The target is a RidA family protein from Burkholderiaceae: MSEISRIGARGSRVVKHGNTLYIGGQTATDLDGGITVQARQALEKVDRLLALADSGRTKVLSATLWLKSMSDYQAMNAVWDEWIDQDHPPVRCCGAVEMADPRMLFEVIVTAAI

The starting binder is an antibody Fv: VH: EVKLHQSGAELVNPGASVKISCKAPGYSIINYFMEWVKQRPGHGLEWIGEIFALENKTNYNEKFKDKATFTADTSSNTAYMQLSSLTSDDSAVYYCAKSFFKYWGQGTTVTVSS VL: DIELTQSPSSMYASLGERVTITCKASQDILEFLNWFQQKPGKSPKTLIYHAANLKDGVPSRFSGSGSGQDYSLIISSLEFEDMGIYYCLQWLQVPQTFGGGTKLELK

Here is the predicted structure of the unmutated complex.
């Protein structure tokens, strides 16, 4: 049976099972920023959590992208396309979601290999 | 376990430059942030900056942006920090660290002769 | 920039005592905080990462807690080998910043 390990304080931000990481949804620190700022900050948090778990952006397997409004889809995709590793693109889905805080414009949920 | 190995101690003249290496044998540097830290004798720890080799992206503490230059050689899995225009204030132990300080190098002592 | 204020700056404690060291951030750092121990002449050693996660090989008497702006490192029962200087670090945003340190000495 593969071991399960967890990183987080109040709850898990990263769960590791076998060679797979599950990163909890990441949102921006600056919730007053527009979609470009919020997407960049959320994806930078993903980079930092991957690095802490001894993984990296090249090992991302899947991403679920939540937007408050699909009117932000094109602007968000510009940030996403800049961020992804063009040689190792993850599978992806994106949709509109009622967010936990009305100021949240973007949330990203990622799985990755180690 | 991740092991970071730094180059050896340096005794240098004022005005000179020094280049410190940091190597993580068996681990690809391209997927990680490499952090650099200064500690003067009897003082605390100061963050100098970081390099993310995948994007050749650097972030410098403003205090050190004219003092330190980071590079990485992905073929040798080695990160470098060059310190320029050395003065006695630059006499310190310098550390590299990986995965947001989950792993530390052994330190490199730089002594600027006066 | 995010400032970290450690308290106390130094303290004396007895063997077997429960020791608490605090780190207060100038803004919410979302548990992106690590704790280190440094002994004289040695490199820092990571104890706790992401506020509460014990690094492999660190004794279970060490623990971390906190959220938002307020974080603590706890040694449940002090041992002689725990003497040294303890630092916190936030890594949520650049510039990353260290606390000023807490020197822990045997009473």
């Amino acid at each position: 049976m593969s071991e399960i390990s967890r990183i987080g304080a109040r709850g898990s931000r990263v769960v590791k099972h076998g060679n797979t990481l599950y990163i909890g949804g990441q949102t921006a620190t600056d919730l007053d920023g527009g979609i470009t700022v919020q997407a960049r900050q959320a994806l930078e948090k993903v980079d930092r959590l991957l690095a802490l778990a001894d993984s990296g952006r090249t090992k991302v397997l899947s991403a679920t992208l939540w937007l408050k409004s699909m009117s932000d889809y094109q602007a968000m995709n510009a940030v996403w396309d800049e961020w992804i590793d063009q040689d190792h693109p993850p599978v992806r889905c994106c949709g509109a979601v009622e967010m936990a805080d009305p100021r949240m414009l973007f949330e990203v949920i990622v799985t990755a290999a180690i | 376990e991740v092991k970071l190995h730094q180059s050896g101690a340096e005794l240098v003249n004022p005005g000179a430059s020094v280049k410190i290496s940091c190597k993580a044998p068996g681990y690809s540097i391209i997927n990680y942030f490499m952090e650099w830290v200064k500690q003067r004798p009897g003082h605390g720890l100061e963050w100098i900056g970081e390099i993310f080799a995948l994007e050749n992206k650097t972030n410098y503490n403003e205090k050190f942006k004219d003092k330190a230059t980071f590079t990485a050689d992905t073929s040798s899995n080695t990160a470098y920090m060059q310190l320029s225009s050395l003065t006695s204030d630059d006499s310190a132990v310098y550390y590299c660290a990986k995965s947001f300080f989950k792993y530390w190098g052994q330190g490199t002592t730089v002594t600027v002769s006066s | 920039d995010i400032e970290l204020t450690q308290s106390p700056s130094s303290m004396y404690a007895s063997l077997g005592e429960r020791v608490t060291i605090t780190c207060k951030a100038s803004q919410d750092i979302l548990e992106f905080l690590n704790w280190f121990q440094q002994k004289p002449g040695k490199s820092p050693k990571t104890l706790i990462y992401h506020a509460a996660n014990l690094k492999d090989g660190v004794p279970s008497r060490f623990s971390g807690s906190g959220s938002g702006q307020d974080y603590s490192l706890i040694i449940s029962s002090l041992e002689f080998e725990d003497m040294g200087i303890y630092y916190c670090l936030q890594w949520l945003q650049v510039p990353q910043t260290f606390g000023g340190g807490t020197k822990l000495e045997l009473k």

The site centers on a target helix carrying Lys45, Asp47, Arg48, Leu49, Ala51 and Leu52. The heavy chain also reaches the following loop, from Asp54 to Thr58, while the light chain extends toward Ile7 and Arg13. Binder residues take the prefix H: or L:, target residues take none, and numbering runs sequentially along each chain.

All structures and binding effects here are computed, not measured. Each step tests a swap against the baseline, the best design so far.

We begin with L:p.Phe32Asn in CDR-L1, where the phenylalanine rests against Arg13 and Leu49. Honestly, the mutant looks like a big step backward in predicted binding. The Fv can no longer be placed on the target with confidence, so there are no new contacts to read. A small amide probably cannot replace the ring's broad nonpolar surface.

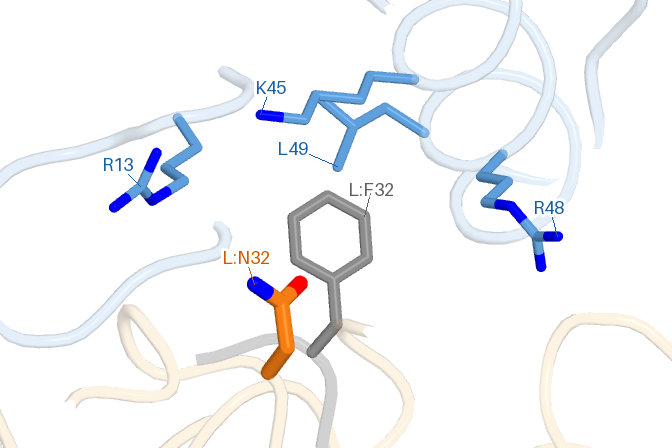
L:p.Phe32Asn, with the old side chain in gray, the new one in orange, and target residues Arg13, Lys45, Arg48 and Leu49 in blue. Each close-up shows one of several predicted models, with close polar atoms joined by dashes; only those that persist from model to model count as bonds in the text.

Next is H:p.Phe100Met in CDR-H3, replacing a ring that lies on Arg48 and Ala51. It would seem that this leaves predicted affinity much higher, and the swap enters the baseline. Methionine touches Arg48 and Leu52, while H:Phe33 gains contact with Arg48 and H:Lys102 settles against Leu52. A flexible side chain may let its neighbors fit the helix better.

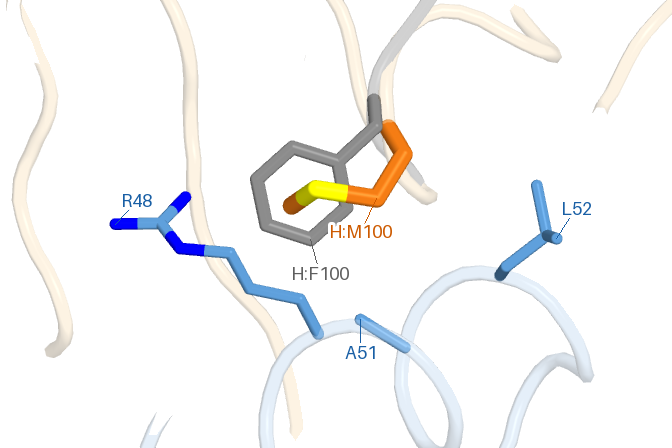
H:p.Phe100Met beside target Arg48, Ala51 and Leu52.

H:p.Met100Ala trims that methionine, with its contacts to Arg48 and Leu52, to a methyl group. If the binder undergoes this swap, the complex is expected to form about as readily, so methionine stays. Alanine only grazes Leu52. Some heavy-chain contacts vanish, while H:Glu35 pairs with Arg48 and H:Lys57 with Glu44. The earlier gain may therefore owe more to removing phenylalanine than to adding methionine.

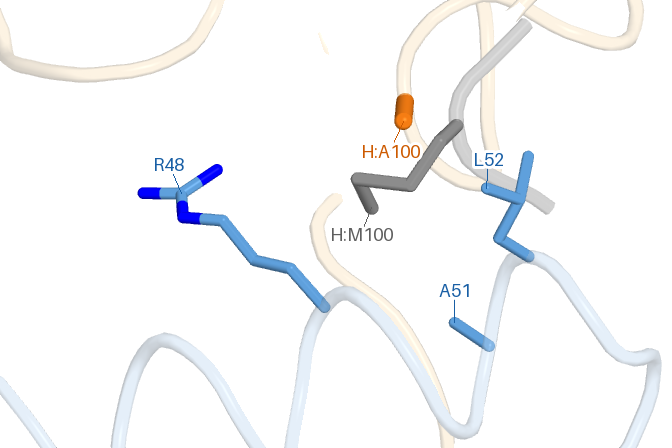
H:p.Met100Ala beside target Arg48, Ala51 and Leu52.

In CDR-L2, L:p.Asn53Leu replaces an asparagine that touches Ile7 and hydrogen-bonds to the Gly8 backbone. If we introduce it, we can expect looser binding, so the baseline holds. Leucine still meets Ile7, but its side chain cannot make the hydrogen bond, a likely cause of the drop. Nearby, L:Phe32 also loses contact with Arg13.

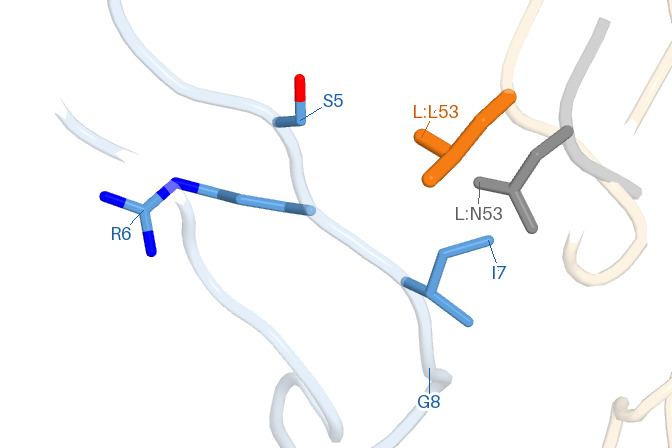
L:p.Asn53Leu with the target stretch from Ser5 to Gly8.

L:p.Phe32Arg returns to the ring that rests on Arg13 and Leu49. Honestly, this mutant is predicted to bind far worse, and phenylalanine stays. Arginine hydrogen-bonds to Gln26 but puts its positive charge close to Arg13, and the binder shifts position. Repulsion may contribute, though neutral asparagine also fares badly, which points to the missing ring as the shared problem.

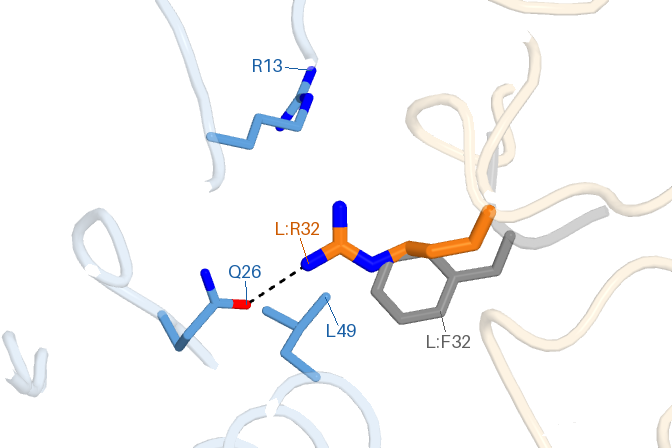
L:p.Phe32Arg among target Arg13, Gln26 and Leu49.

H:p.Ser99Gly removes a CDR-H3 serine that hydrogen-bonds to Asp54 and the Ala51 backbone. It would seem that computed affinity stays about where it was, and the baseline is unchanged. Glycine merely brushes Ala51 and Leu52. The serine's bonds apparently add little, perhaps because water satisfies the same groups nearly as well.

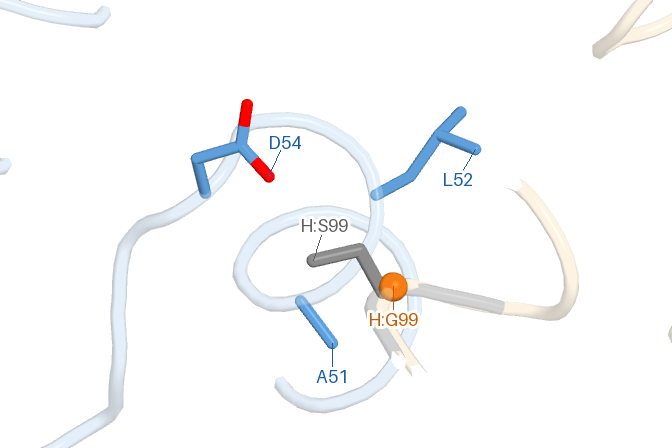
H:p.Ser99Gly near target Ala51, Leu52 and Asp54.

Further along CDR-H3 comes H:p.Lys102Thr. The lysine lies against Leu52, hydrogen-bonds to its backbone and forms a salt bridge with Asp54. With this swap, the complex is predicted to form less readily, so lysine stays. Threonine hardly reaches Leu52, and new contacts elsewhere, including H:Tyr32 on Asp54, do not make up the loss. Lysine's length and charge probably both help at this end of the helix.

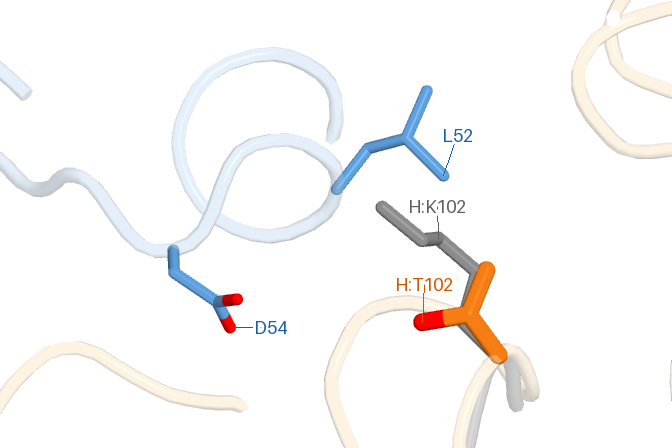
H:p.Lys102Thr with target Leu52 and Asp54.

H:p.Phe52Leu changes a CDR-H2 ring that only skims Asp47 and Arg57. If we introduce it, we see roughly steady modelled binding and keep the baseline. Leucine has just a glancing contact with Arg57, and H:Phe33 comes away from Arg48. The ring seems to have had little to lose.

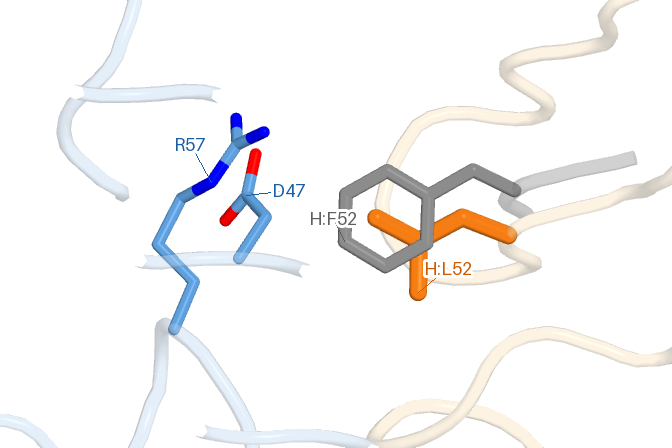
H:p.Phe52Leu near target Asp47 and Arg57.

Back in CDR-L1, L:p.Leu30Glu replaces a leucine that bonds to Arg13 only through its own backbone. Honestly, this looks like an improvement in predicted binding, and it joins the baseline. Glutamate keeps that bond and adds a hydrogen bond to Thr29 and a salt bridge with Lys45, which L:Phe32 now touches too. A polar side chain plausibly suits these polar surroundings better than a greasy one.

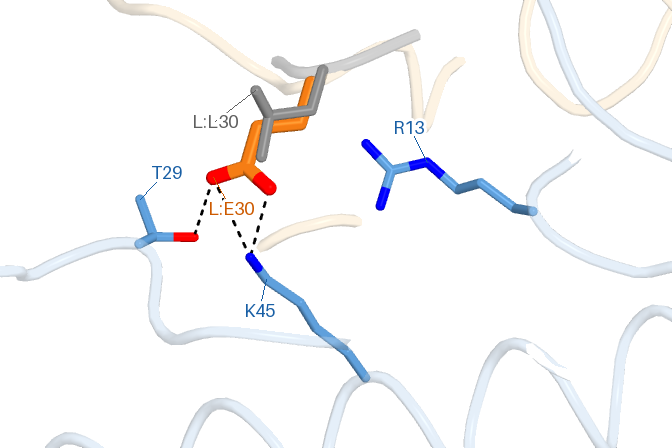
L:p.Leu30Glu among target Arg13, Thr29 and Lys45.

H:p.Tyr32Gln alters a CDR-H1 tyrosine that has no consistent contact with the target. It would seem that predicted affinity ends up higher, so this swap is carried forward. Glutamine sits against Ala51 and hydrogen-bonds to its backbone, as H:Ser99 lets go of it. H:Asn31 gains a bond to the Arg57 backbone and L:Gln96 one to Arg48, though L:Phe32 leaves Arg13. The slimmer amide may reach a spot the ring could not.

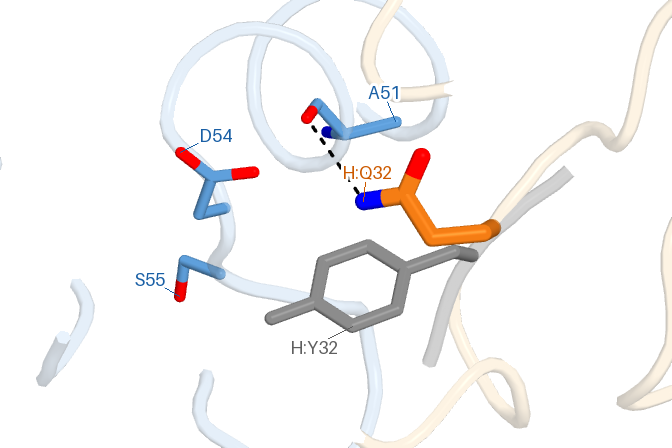
H:p.Tyr32Gln with target Ala51, Asp54 and Ser55.

H:p.Ser99Arg revisits the serine, now bonded only to Asp54. If the binder undergoes this swap, the complex is expected to form about as readily, and serine remains. Arginine lies along Leu52 and Asp54 and bonds to the Leu52 backbone, but H:Asn31 loses its hold on Arg57 and Thr58. The gains and losses may cancel.

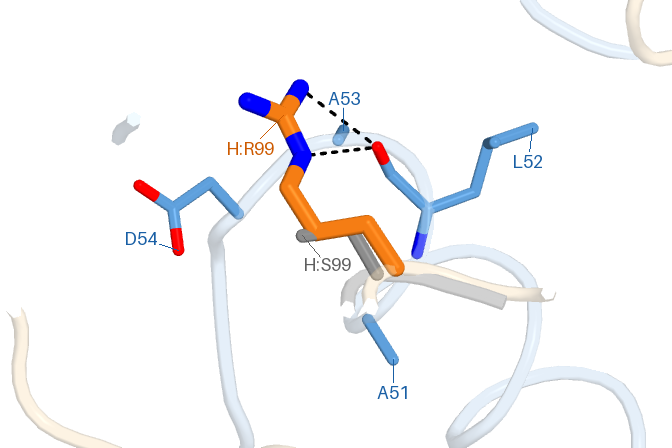
H:p.Ser99Arg with the target stretch from Ala51 to Asp54.

L:p.Glu30Asn exchanges the glutamate that engages Thr29 and Lys45 for a neutral amide. If we introduce it, predicted binding holds about steady, so glutamate is kept. Asparagine makes neither contact, although its backbone bonds to Arg13 and L:Phe32 returns to that arginine. The salt bridge thus looks dispensable, and the advantage over leucine may come from polarity in general.

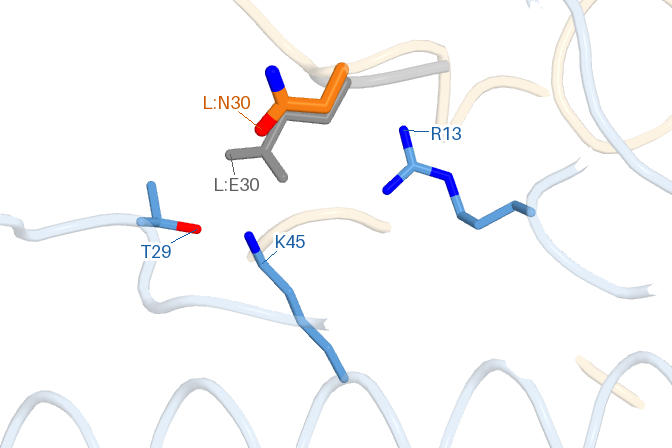
L:p.Glu30Asn among target Arg13, Thr29 and Lys45.

In CDR-L3, L:p.Trp91Tyr shrinks an aromatic side chain pressed against Arg48 and Leu52. Honestly, the prediction looks like a wash, and tryptophan stays. Tyrosine scarcely reaches either residue, L:Gln96 loses its bond to Arg48, and L:Phe32 regains Arg13. The contacts do not clearly explain why this costs so little.

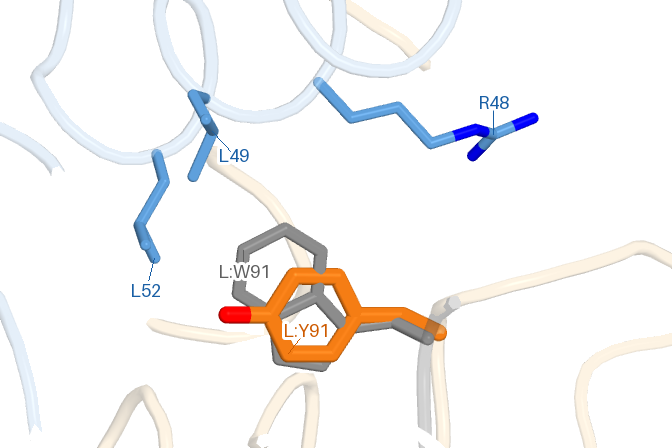
L:p.Trp91Tyr beside target Arg48, Leu49 and Leu52.

L:p.His50Gln replaces a CDR-L2 histidine nestled among Ile7, Arg13 and Leu52. It would seem that modelled affinity hardly moves, so the baseline stands. Glutamine retains only Ile7, suggesting that the histidine's other contacts carry little weight.

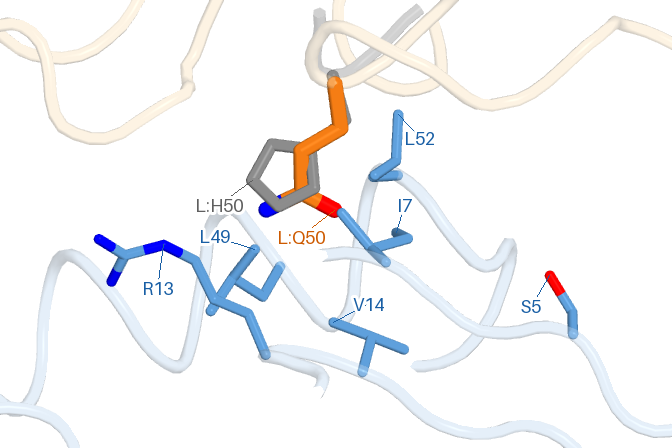
L:p.His50Gln with target residues including Ile7, Arg13 and Leu52.

H:p.Leu54Met changes a CDR-H2 leucine that now leans on Arg57. With this swap, the complex is predicted to form about as readily, and leucine stays. Methionine leans on the same arginine, while H:Asn31 loses packing against Thr58 and L:Glu30 its bond to Thr29. Either nonpolar side chain seems adequate here.

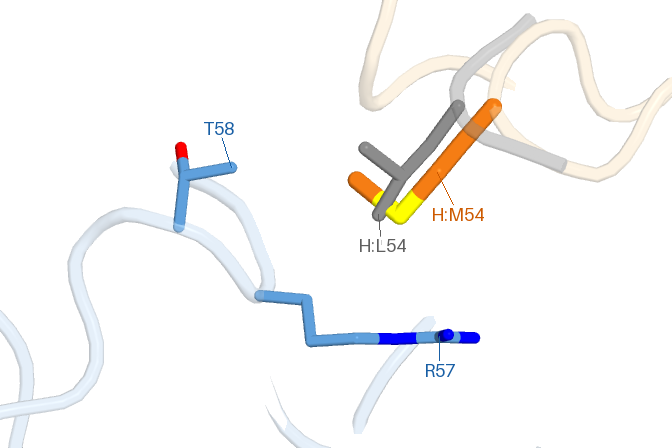
H:p.Leu54Met near target Arg57 and Thr58.

The best design overall carries H:p.Tyr32Gln + H:p.Phe100Met + L:p.Leu30Glu. Its interface is modelled with confidence, and it is predicted to bind far better than the start.

Its sequence is: VH: EVKLHQSGAELVNPGASVKISCKAPGYSIINQFMEWVKQRPGHGLEWIGEIFALENKTNYNEKFKDKATFTADTSSNTAYMQLSSLTSDDSAVYYCAKSMFKYWGQGTTVTVSS VL: DIELTQSPSSMYASLGERVTITCKASQDIEEFLNWFQQKPGKSPKTLIYHAANLKDGVPSRFSGSGSGQDYSLIISSLEFEDMGIYYCLQWLQVPQTFGGGTKLELK

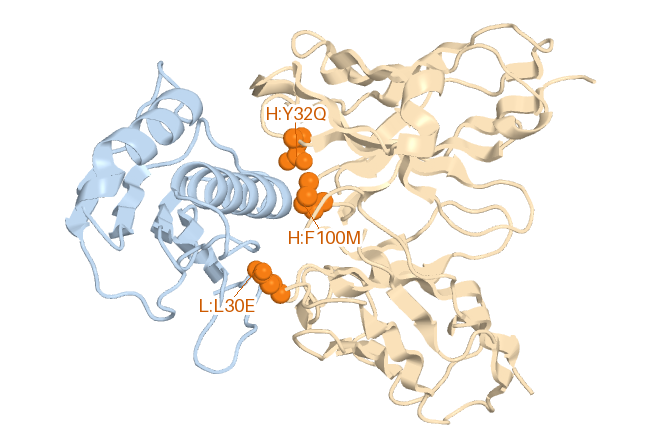
The whole final complex, with the target in pale blue, the binder in pale orange and the side chains that differ from the start as orange spheres.

So what does this target want? The predictions favor phenylalanine at L:32 against Leu49, a long, positive side chain at H:102 reaching Leu52 and Asp54, and a hydrogen-bonding asparagine at L:53 near Gly8. Along the helix, they prefer a flexible or small residue at H:100 and glutamine at H:32 beside Ala51. L:30 does best with a polar side chain, which need not be charged. H:52, H:54, H:99, L:50 and L:91 tolerate the alternatives tried, while the acidic residues facing Arg13, Arg48 and Arg57 (L:Glu31, H:Glu50 and H:Glu55) remain untested.

Above all, the predictions argue against asparagine or arginine at L:32 and phenylalanine at H:100. They also disfavor threonine at H:102, tyrosine at H:32 and leucine at L:30 or L:53.